Scientist: The target is a dinitrogenase iron-molybdenum cofactor biosynthesis protein from Malaciobacter.

Target sequence: MKIVFTAINKSEDSLIDSRFGRASVLVVYDEDTKTKEFISNDESEGMSQGAGLQTAQKVLKINPDMIIIANAIGYKTLDVIKQTDIKVYIGAIDMTIDEAYKAFKNNKLKLQN

Starting antibody Fv, numbered sequentially along each chain: VH: EVQLQQSGPVLVKPGASVKISCKASGYTFTGHYMHWVRQSNGKSLEWIGRIDPRNGGTSYKHNFKDKASLTVDKSSSTAYMELHSLTSEDSAVYYCARGLLKYWGQGTTLTVSS VL: QAVVTQESALTTSPGETVTLTCRSSTGAITLTVLANWVQEKPDHLFTGLIAGTSYRVPGVPARFSGSLIGDKAALTITGAQTEDEAIYFCALLHNYHFVFGGGTKLTVL

Here is the predicted structure of the unmutated complex.
Amino acid sequence: MKIVFTAINKSEDSLIDSRFGRASVLVVYDEDTKTKEFISNDESEGMSQGAGLQTAQKVLKINPDMIIIANAIGYKTLDVIKQTDIKVYIGAIDMTIDEAYKAFKNNKLKLQN
Amino acid sequence: EVQLQQSGPVLVKPGASVKISCKASGYTFTGHYMHWVRQSNGKSLEWIGRIDPRNGGTSYKHNFKDKASLTVDKSSSTAYMELHSLTSEDSAVYYCARGLLKYWGQGTTLTVSS
Amino acid sequence: QAVVTQESALTTSPGETVTLTCRSSTGAITLTVLANWVQEKPDHLFTGLIAGTSYRVPGVPARFSGSLIGDKAALTITGAQTEDEAIYFCALLHNYHFVFGGGTKLTVL
């Protein structure tokens, strides 16, 4: 299973970014290989508007099974993702990447779509 | 190895109904939308509708709302499309396709002839 | 209703780069629209190539790429091969409905 997290930096112990569209880093976790790839999101972070849609396009190109994030995605961006198979889990507030993953495994996160 | 295996060709008279099957394998059936598409006259493609296998929720192109009925059987990982009140204009090759049209069935030829 | 327009036919040669385009009658294709590219080979063999504008389906050769260019969606084949001779359909996903283009017949000579 492939999972994308939003993170504030490229560290293994990074906190989840509170923002989706303007998140600093996308973290791609492959459960089968247990490896993480860290992808800068600087392009979207600096946008005056449309950051959510731009970040969603990057997520679509990665084609994960799900994303795990802190806060709900805005309605316009969520509507695009709902048309795909990608699941959106929210509620990873004040968590590290590993804490968010464990919260997902323990059914502590909420499915937004 | 995602596979979508469709039922065989069908020949029917006008006014009949038919049910086309699409058996899925090689992935988690409930994790992906199933779309239905037809190709008329061997050229143009038309999207008919989609079904969410988790809950049976459907969405149709407006002109197919009274023509097509989409269902699933989770236990057999099979999607179905029933076509109603058939006319010769419904003669086409019908396809199931998964997700964002990534994987396609082999097609089912429907011939409606008097 | 939206009409999706593609080139009816294009001719290229082995090794050339060719770009197929997909335009919507409702205006520029924005990030709220997901463009999908499907290949039809002889005997009604359909294969998904590009999904969600730029995701290359597993098993599709790396010479295929998808993007937005200006107001249009684009399928680019970098270094076309003779086996790429096929019909290519664009399907735009917007508001949960797909609209297909008329298809582009690509000839590789």

Colleague: Every structure and binding outcome here comes from computation rather than experiment.

Scientist: The first step pairs heavy-chain G31E in CDR-H1 with light-chain Y55H in CDR-L2. Gly31 grazes the target's Asp85, while Tyr55 rests against its Lys61 and Asn63, hydrogen-bonding to the latter. Is predicted binding up, down or flat?

Colleague: Down, sharply, with no reliable pose. A glutamate near the target's Asp85 could be repelled, and histidine offers less packing surface than tyrosine, but either edit might be responsible. The starting design remains the reference.

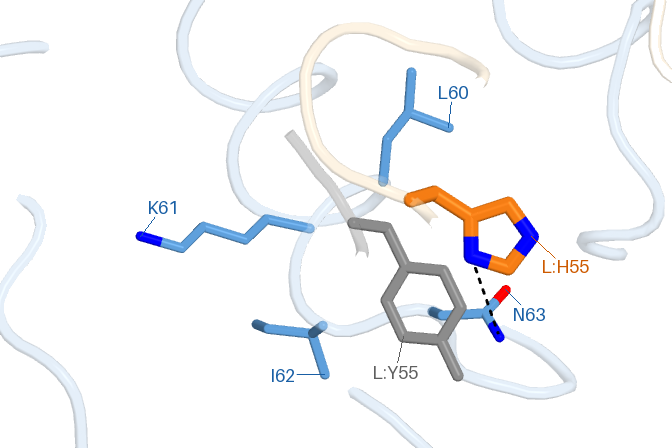
Light-chain Y55H near target Leu60, Lys61, Ile62 and Asn63, with the old side chain gray, the new one orange and target residues blue. The close-ups each come from a single predicted structure, whose polar contacts are dashed; the text goes by what most predictions agree on, which may be fewer bonds.

Scientist: Heavy-chain Tyr33, in CDR-H1, lies against the target's Gln83 and Thr84, hydrogen-bonds to its Lys82 backbone, and bonds through its own backbone to Asp85. Does Y33Q help or hurt?

Colleague: It helps, by prediction, and becomes the reference. Gln33 keeps the backbone bond to Asp85 but gives up the ring's packing. A smaller, flexible side chain may fit this polar loop more easily, though the contacts alone don't explain the gain.

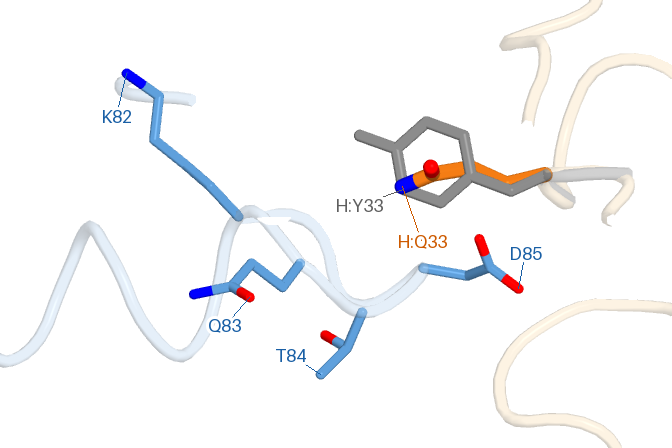
Heavy-chain Y33Q with target Lys82, Gln83, Thr84 and Asp85.

Scientist: Heavy-chain Gly31 now brushes the target's Asp85 and Lys87. Is the binder improved by G31R?

Colleague: It appears not; predicted binding hardly changes. Arg31 reaches the target's Met1, and light-chain Thr32 picks up the target's Lys76, but these contacts seem to add little. The reference keeps its glycine.

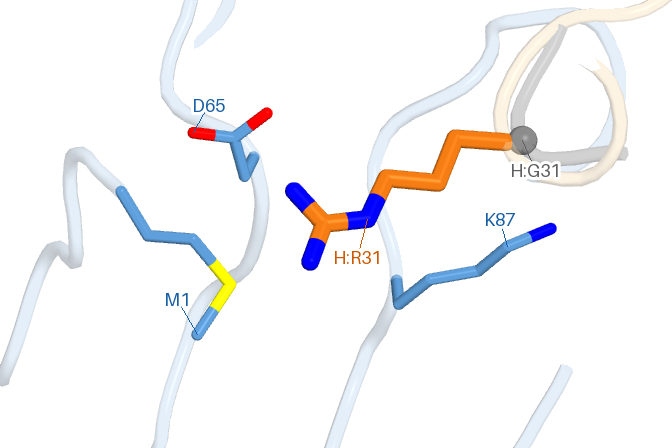
Heavy-chain G31R with target Met1, Asp65 and Lys87.

Scientist: Take heavy-chain G99R in CDR-H3 with light-chain S54D in CDR-L2. Gly99 just reaches the target's Asp85, and Ser54 sits against its Lys61. Will the target be bound less tightly?

Colleague: Yes, far less tightly in the prediction, and no credible pose emerges. Both new charges look complementary to their target neighbours, but an ion pair needs room and suitable geometry. Arginine may be too large here, though the pair hides which edit is at fault. Neither is kept.

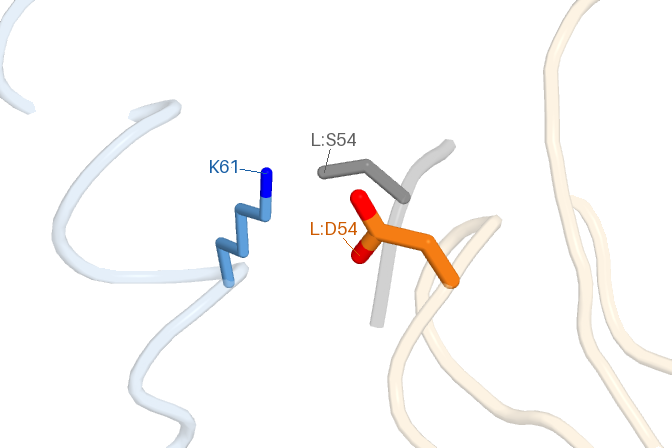
Light-chain S54D with target Lys61.

Scientist: Next are light-chain T53N in CDR-L2 and N95F in CDR-L3. Thr53 skims the target's Gln57, and the Asn95 backbone hydrogen-bonds to its Gln83. Up, down or flat?

Colleague: Predicted binding is far down, and the antibody can't be placed with confidence. A backbone bond depends on loop shape, which a bulky phenylalanine could disturb, but T53N may contribute too. The reference stands.

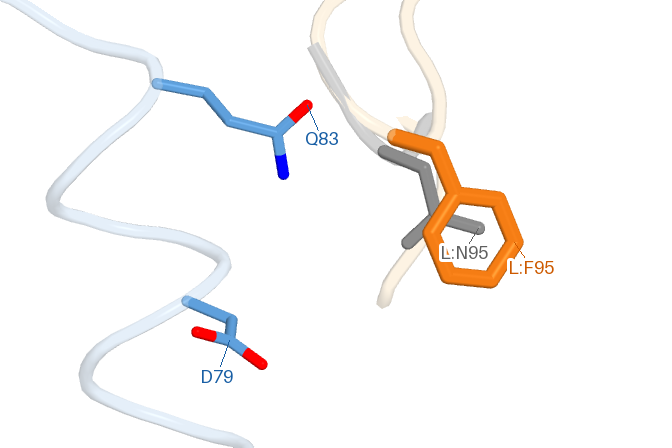
Light-chain N95F with target Asp79 and Gln83.

Scientist: Heavy-chain Gly99 makes only glancing contact with the target's Asp85. Does G99S help or hurt?

Colleague: It helps in the model, giving a new reference. Ser99 hydrogen-bonds to Asp85, and neighbouring heavy-chain Leu100 now settles against the target's Thr84. Serine probably suits the spot because it offers the carboxylate a donor while adding very little bulk.

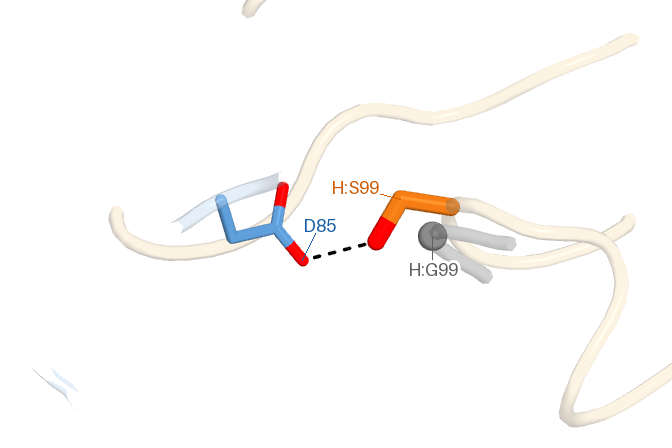
Heavy-chain G99S with target Asp85.

Scientist: In light-chain CDR-L3, Leu93 contacts the target's Gln83. Tyr96 lies along its Lys82 and Gln83, with a backbone bond to Gln83. Is the binder improved by L93Y plus Y96I?

Colleague: It appears not; predicted binding worsens greatly, leaving no trustworthy pose. Enlarging one side chain and putting a branched one in place of the other may spoil the fit around Gln83. Their effects can't be separated, and both are dropped.

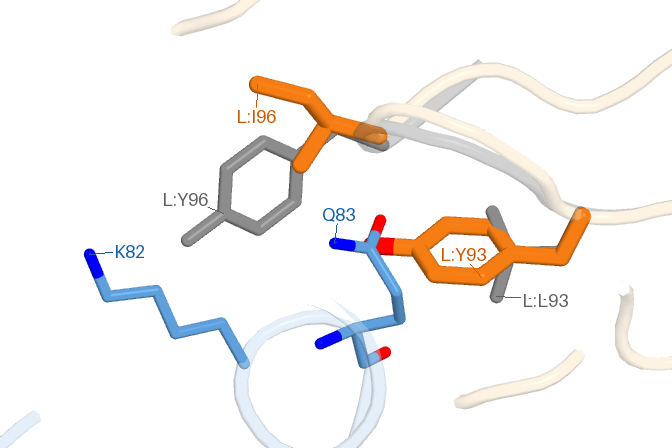
Light-chain Y96I and L93Y, laid onto the reference's pose, with target Lys82 and Gln83.

Scientist: What about light-chain S54W with L93H? Ser54 lightly touches the target's Lys61 here, and Leu93 still meets its Gln83. Will the target be bound less tightly?

Colleague: Yes, much less tightly, the model suggests, and it finds no dependable arrangement. Tryptophan could crowd Lys61, or a polar histidine could be a poor substitute for leucine's packing. The reference is unchanged.

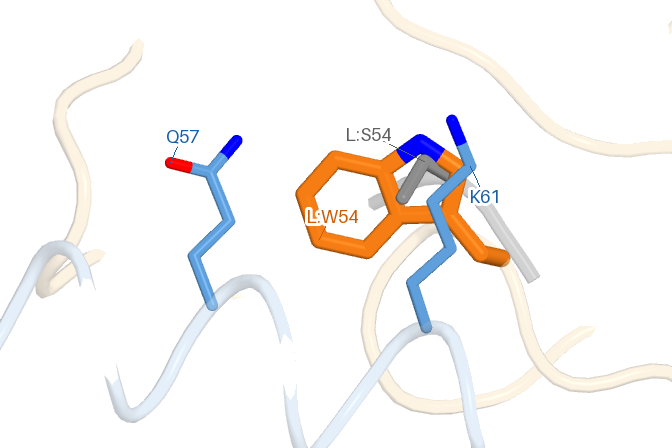
Light-chain S54W with target Gln57 and Lys61.

Scientist: Now heavy-chain G31R comes with heavy-chain D52K in CDR-H2. Gly31 brushes the target's Asp85 and Lys87, while Asp52 has no lasting target contact. Up, down or flat?

Colleague: Up, as computed, and both edits enter the reference. Arg31 only grazes the target's Met1 and Asp85, and Lys52 finds no stable partner. Two hydrogen bonds seen in the previous reference even disappear: heavy-chain Gln33 to the target's Lys82 backbone, and the light-chain Leu31 backbone to its Gln57.

Scientist: Then where does the gain come from?

Colleague: The contacts don't say. Added positive charge may suit the target's nearby aspartates. G31R alone was neutral, which hints at Lys52 or the combination, but that was before Ser99 was present.

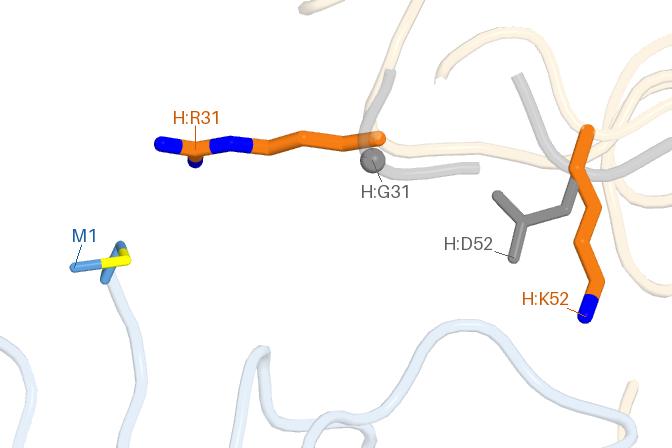
Heavy-chain G31R and D52K with target Met1.

Scientist: Heavy-chain His32, in CDR-H1, presses against the target's Asp85 and hydrogen-bonds to it. Light-chain Leu93 contacts the target's Gln83. Does H32N with L93N help or hurt?

Colleague: It hurts badly in the prediction, with no convincing pose, so neither stays. Asparagine may be too short to replace His32, or too polar to replace Leu93. Every pair that alters Leu93 so far fares poorly, which is suggestive without isolating it.

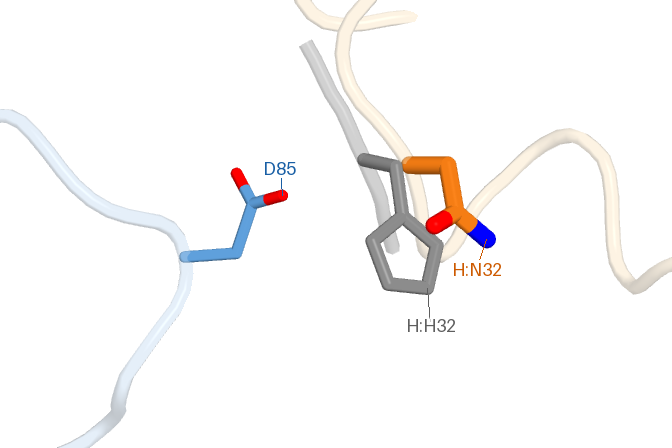
Heavy-chain H32N, laid onto the reference's pose, with target Asp85.

Scientist: Heavy-chain Arg31 skims the target's Met1 and Asp85, and light-chain Leu34, in CDR-L1, rests on its Val80. Is the binder improved by heavy-chain R31L with light-chain L34Y?

Colleague: It appears not; modelled binding falls steeply and the pose becomes uncertain. Tyrosine may overfill the space by the helix carrying Val80, although removing arginine's charge could also matter. The reference holds.

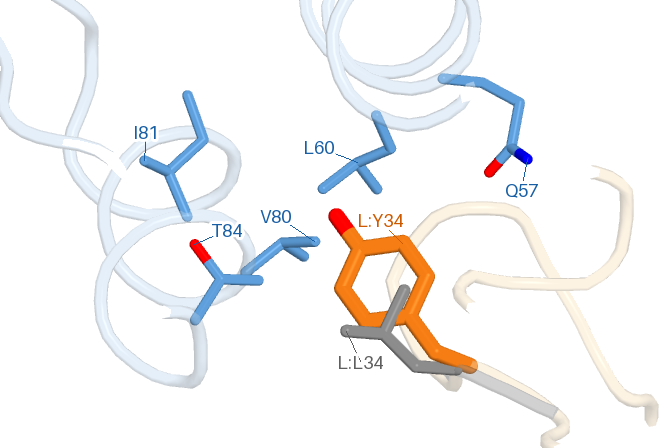
Light-chain L34Y, laid onto the reference's pose, with target Gln57, Leu60, Val80, Ile81 and Thr84.

Scientist: Light-chain Leu31, also in CDR-L1, lies against Leu53 and Gln57 on a target helix. Will the target be bound less tightly after L31E?

Colleague: Yes, less tightly, by prediction. Glu31 still touches Gln57 and makes a backbone hydrogen bond to it, but loses Leu53. That bond apparently can't repay the loss of leucine-to-leucine packing, so the reference keeps Leu31.

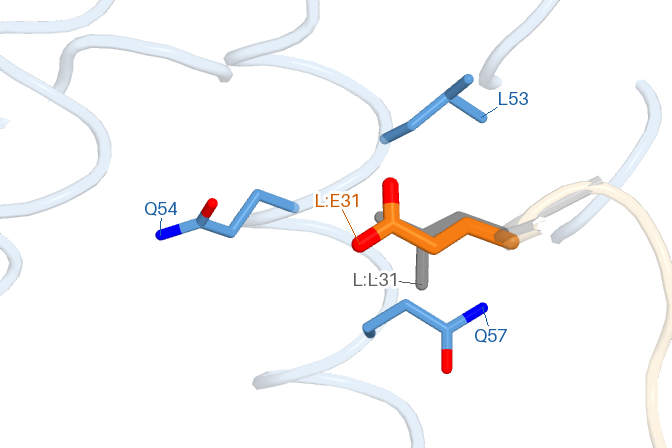
Light-chain L31E with target Leu53, Gln54 and Gln57.

Scientist: Consider light-chain Y55L with Y96R. Tyr55 contacts the target's Lys61 and Asn63, hydrogen-bonding to Asn63. Tyr96 covers its Lys82 and Gln83, with a backbone bond to Gln83. Up, down or flat?

Colleague: Roughly flat, as predicted, so the reference stays. Leu55 keeps the packing without the hydrogen bond, while Arg96 keeps only the backbone bond. Light-chain Ser54 also loses the target's Lys61, and Asn95 its bond to Gln83. Neither tyrosine seems indispensable, though the contacts don't show what offsets these losses.

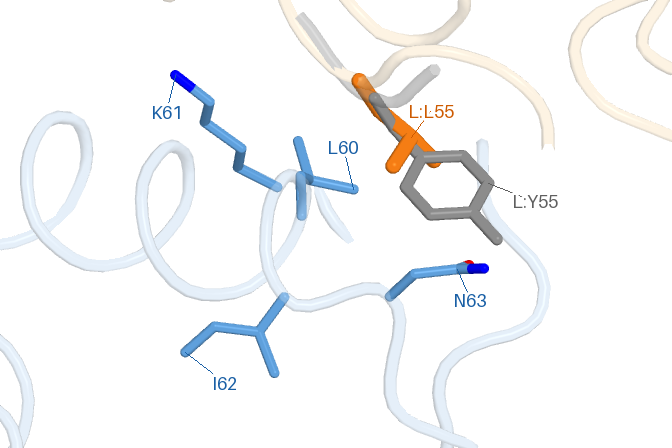
Light-chain Y55L with target Leu60, Lys61, Ile62 and Asn63.

Scientist: Heavy-chain His32 touches and hydrogen-bonds to the target's Asp85, and heavy-chain Lys102, in CDR-H3, hydrogen-bonds to its Asn63. Does H32K with K102T help or hurt?

Colleague: It helps predicted binding, and the pair joins the reference. Lys32 stays against Asp85 and forms a salt bridge with the target's Asp65, while Thr102 has no persistent contact. Heavy-chain Gln33 adds a hydrogen bond to Asp85. Light-chain Thr32 gains the target's Val80, and Tyr55 gains its Ile62 while losing the bond to Asn63. Lysine's reach and charge plausibly suit the two aspartates, but the credit belongs to the pair.

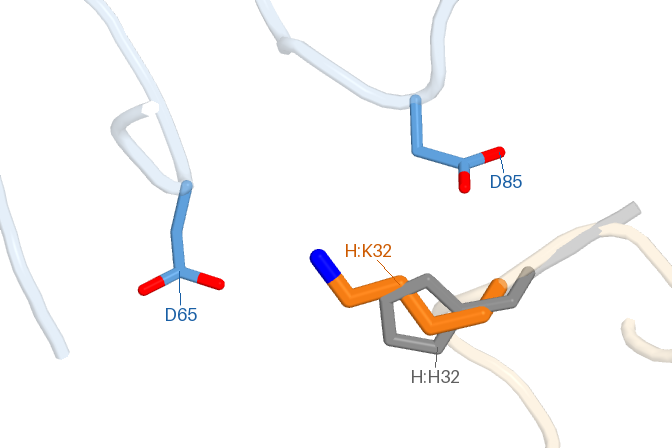
Heavy-chain H32K with target Asp65 and Asp85.

Scientist: Light-chain Leu31 meets the target's Leu53 and Gln57. Light-chain Tyr96 now contacts its Asp79, Lys82 and Gln83, with a hydrogen bond to Asp79 and a backbone bond to Gln83. Is the binder improved by L31Y with Y96F?

Colleague: It appears not; computed binding worsens greatly, and both are discarded. Tyr31 keeps Gln57 but loses Leu53, as glutamate did. Phe96, lacking the hydroxyl, loses Asp79 while retaining the other contacts. The light chain also gives up Thr32 against Val80, Tyr55 against Ile62 and the Asn95 bond to Gln83. Either edit could be loosening the wider fit.

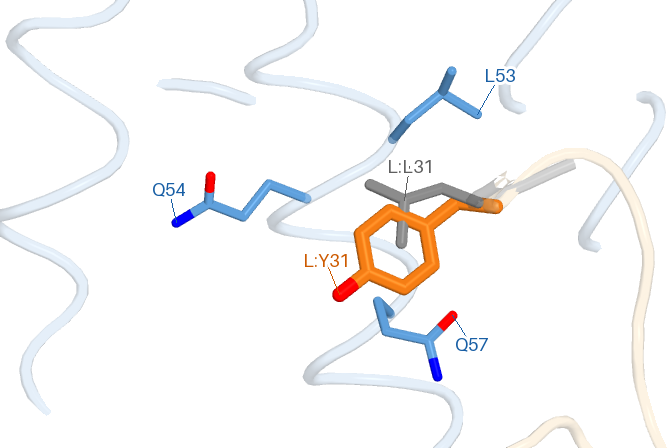
Light-chain L31Y with target Leu53, Gln54 and Gln57.

Scientist: Which design comes out best overall?

Colleague: The one with heavy-chain G31R, H32K, Y33Q, D52K, G99S and K102T, and the original light chain. It is predicted to bind far better than the start, with a confidently modelled interface.

Final sequence: VH: EVQLQQSGPVLVKPGASVKISCKASGYTFTRKQMHWVRQSNGKSLEWIGRIKPRNGGTSYKHNFKDKASLTVDKSSSTAYMELHSLTSEDSAVYYCARSLLTYWGQGTTLTVSS VL: QAVVTQESALTTSPGETVTLTCRSSTGAITLTVLANWVQEKPDHLFTGLIAGTSYRVPGVPARFSGSLIGDKAALTITGAQTEDEAIYFCALLHNYHFVFGGGTKLTVL

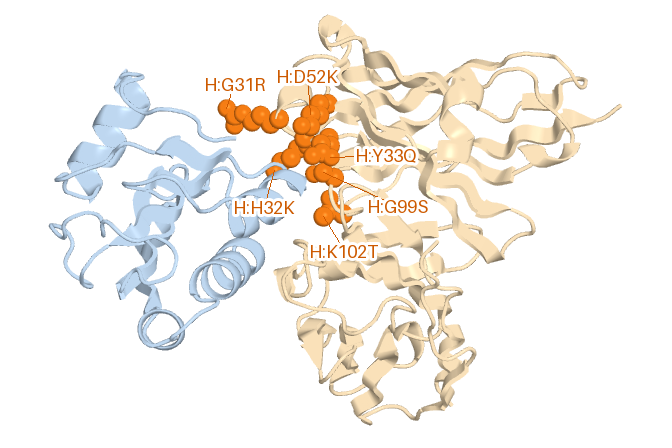
The whole final complex, with the target pale blue, the binder pale orange and side chains that differ from the start as orange spheres.

Scientist: So what does this target want from a binder?

Colleague: On the heavy chain, the predictions favor donors and positive charge facing the target's Asp65 and Asp85: a long Lys32, a flexible Gln33 and a small Ser99, with Leu100 against the target's Thr84. Arg31 and Lys52 are favored together, for less clear reasons.

On the light chain, they favor modest-sized side chains against the target's helices, with Leu31 on Leu53 and Thr32 on Leu53 and Val80. Position 55 supplies packing by the target's Lys61 and Asn63, where tyrosine or possibly leucine serves. Leu93 and the backbones at 95 and 96 hold the target's Gln83, and the Tyr96 hydroxyl reaches its Asp79.

The predictions disfavor glutamate at light-chain 31. More tentatively, since the evidence comes from paired edits, they argue against replacing light-chain Leu93, putting arginine at heavy-chain 99, or adding aromatic bulk at light-chain 31, 34, 54 or 95.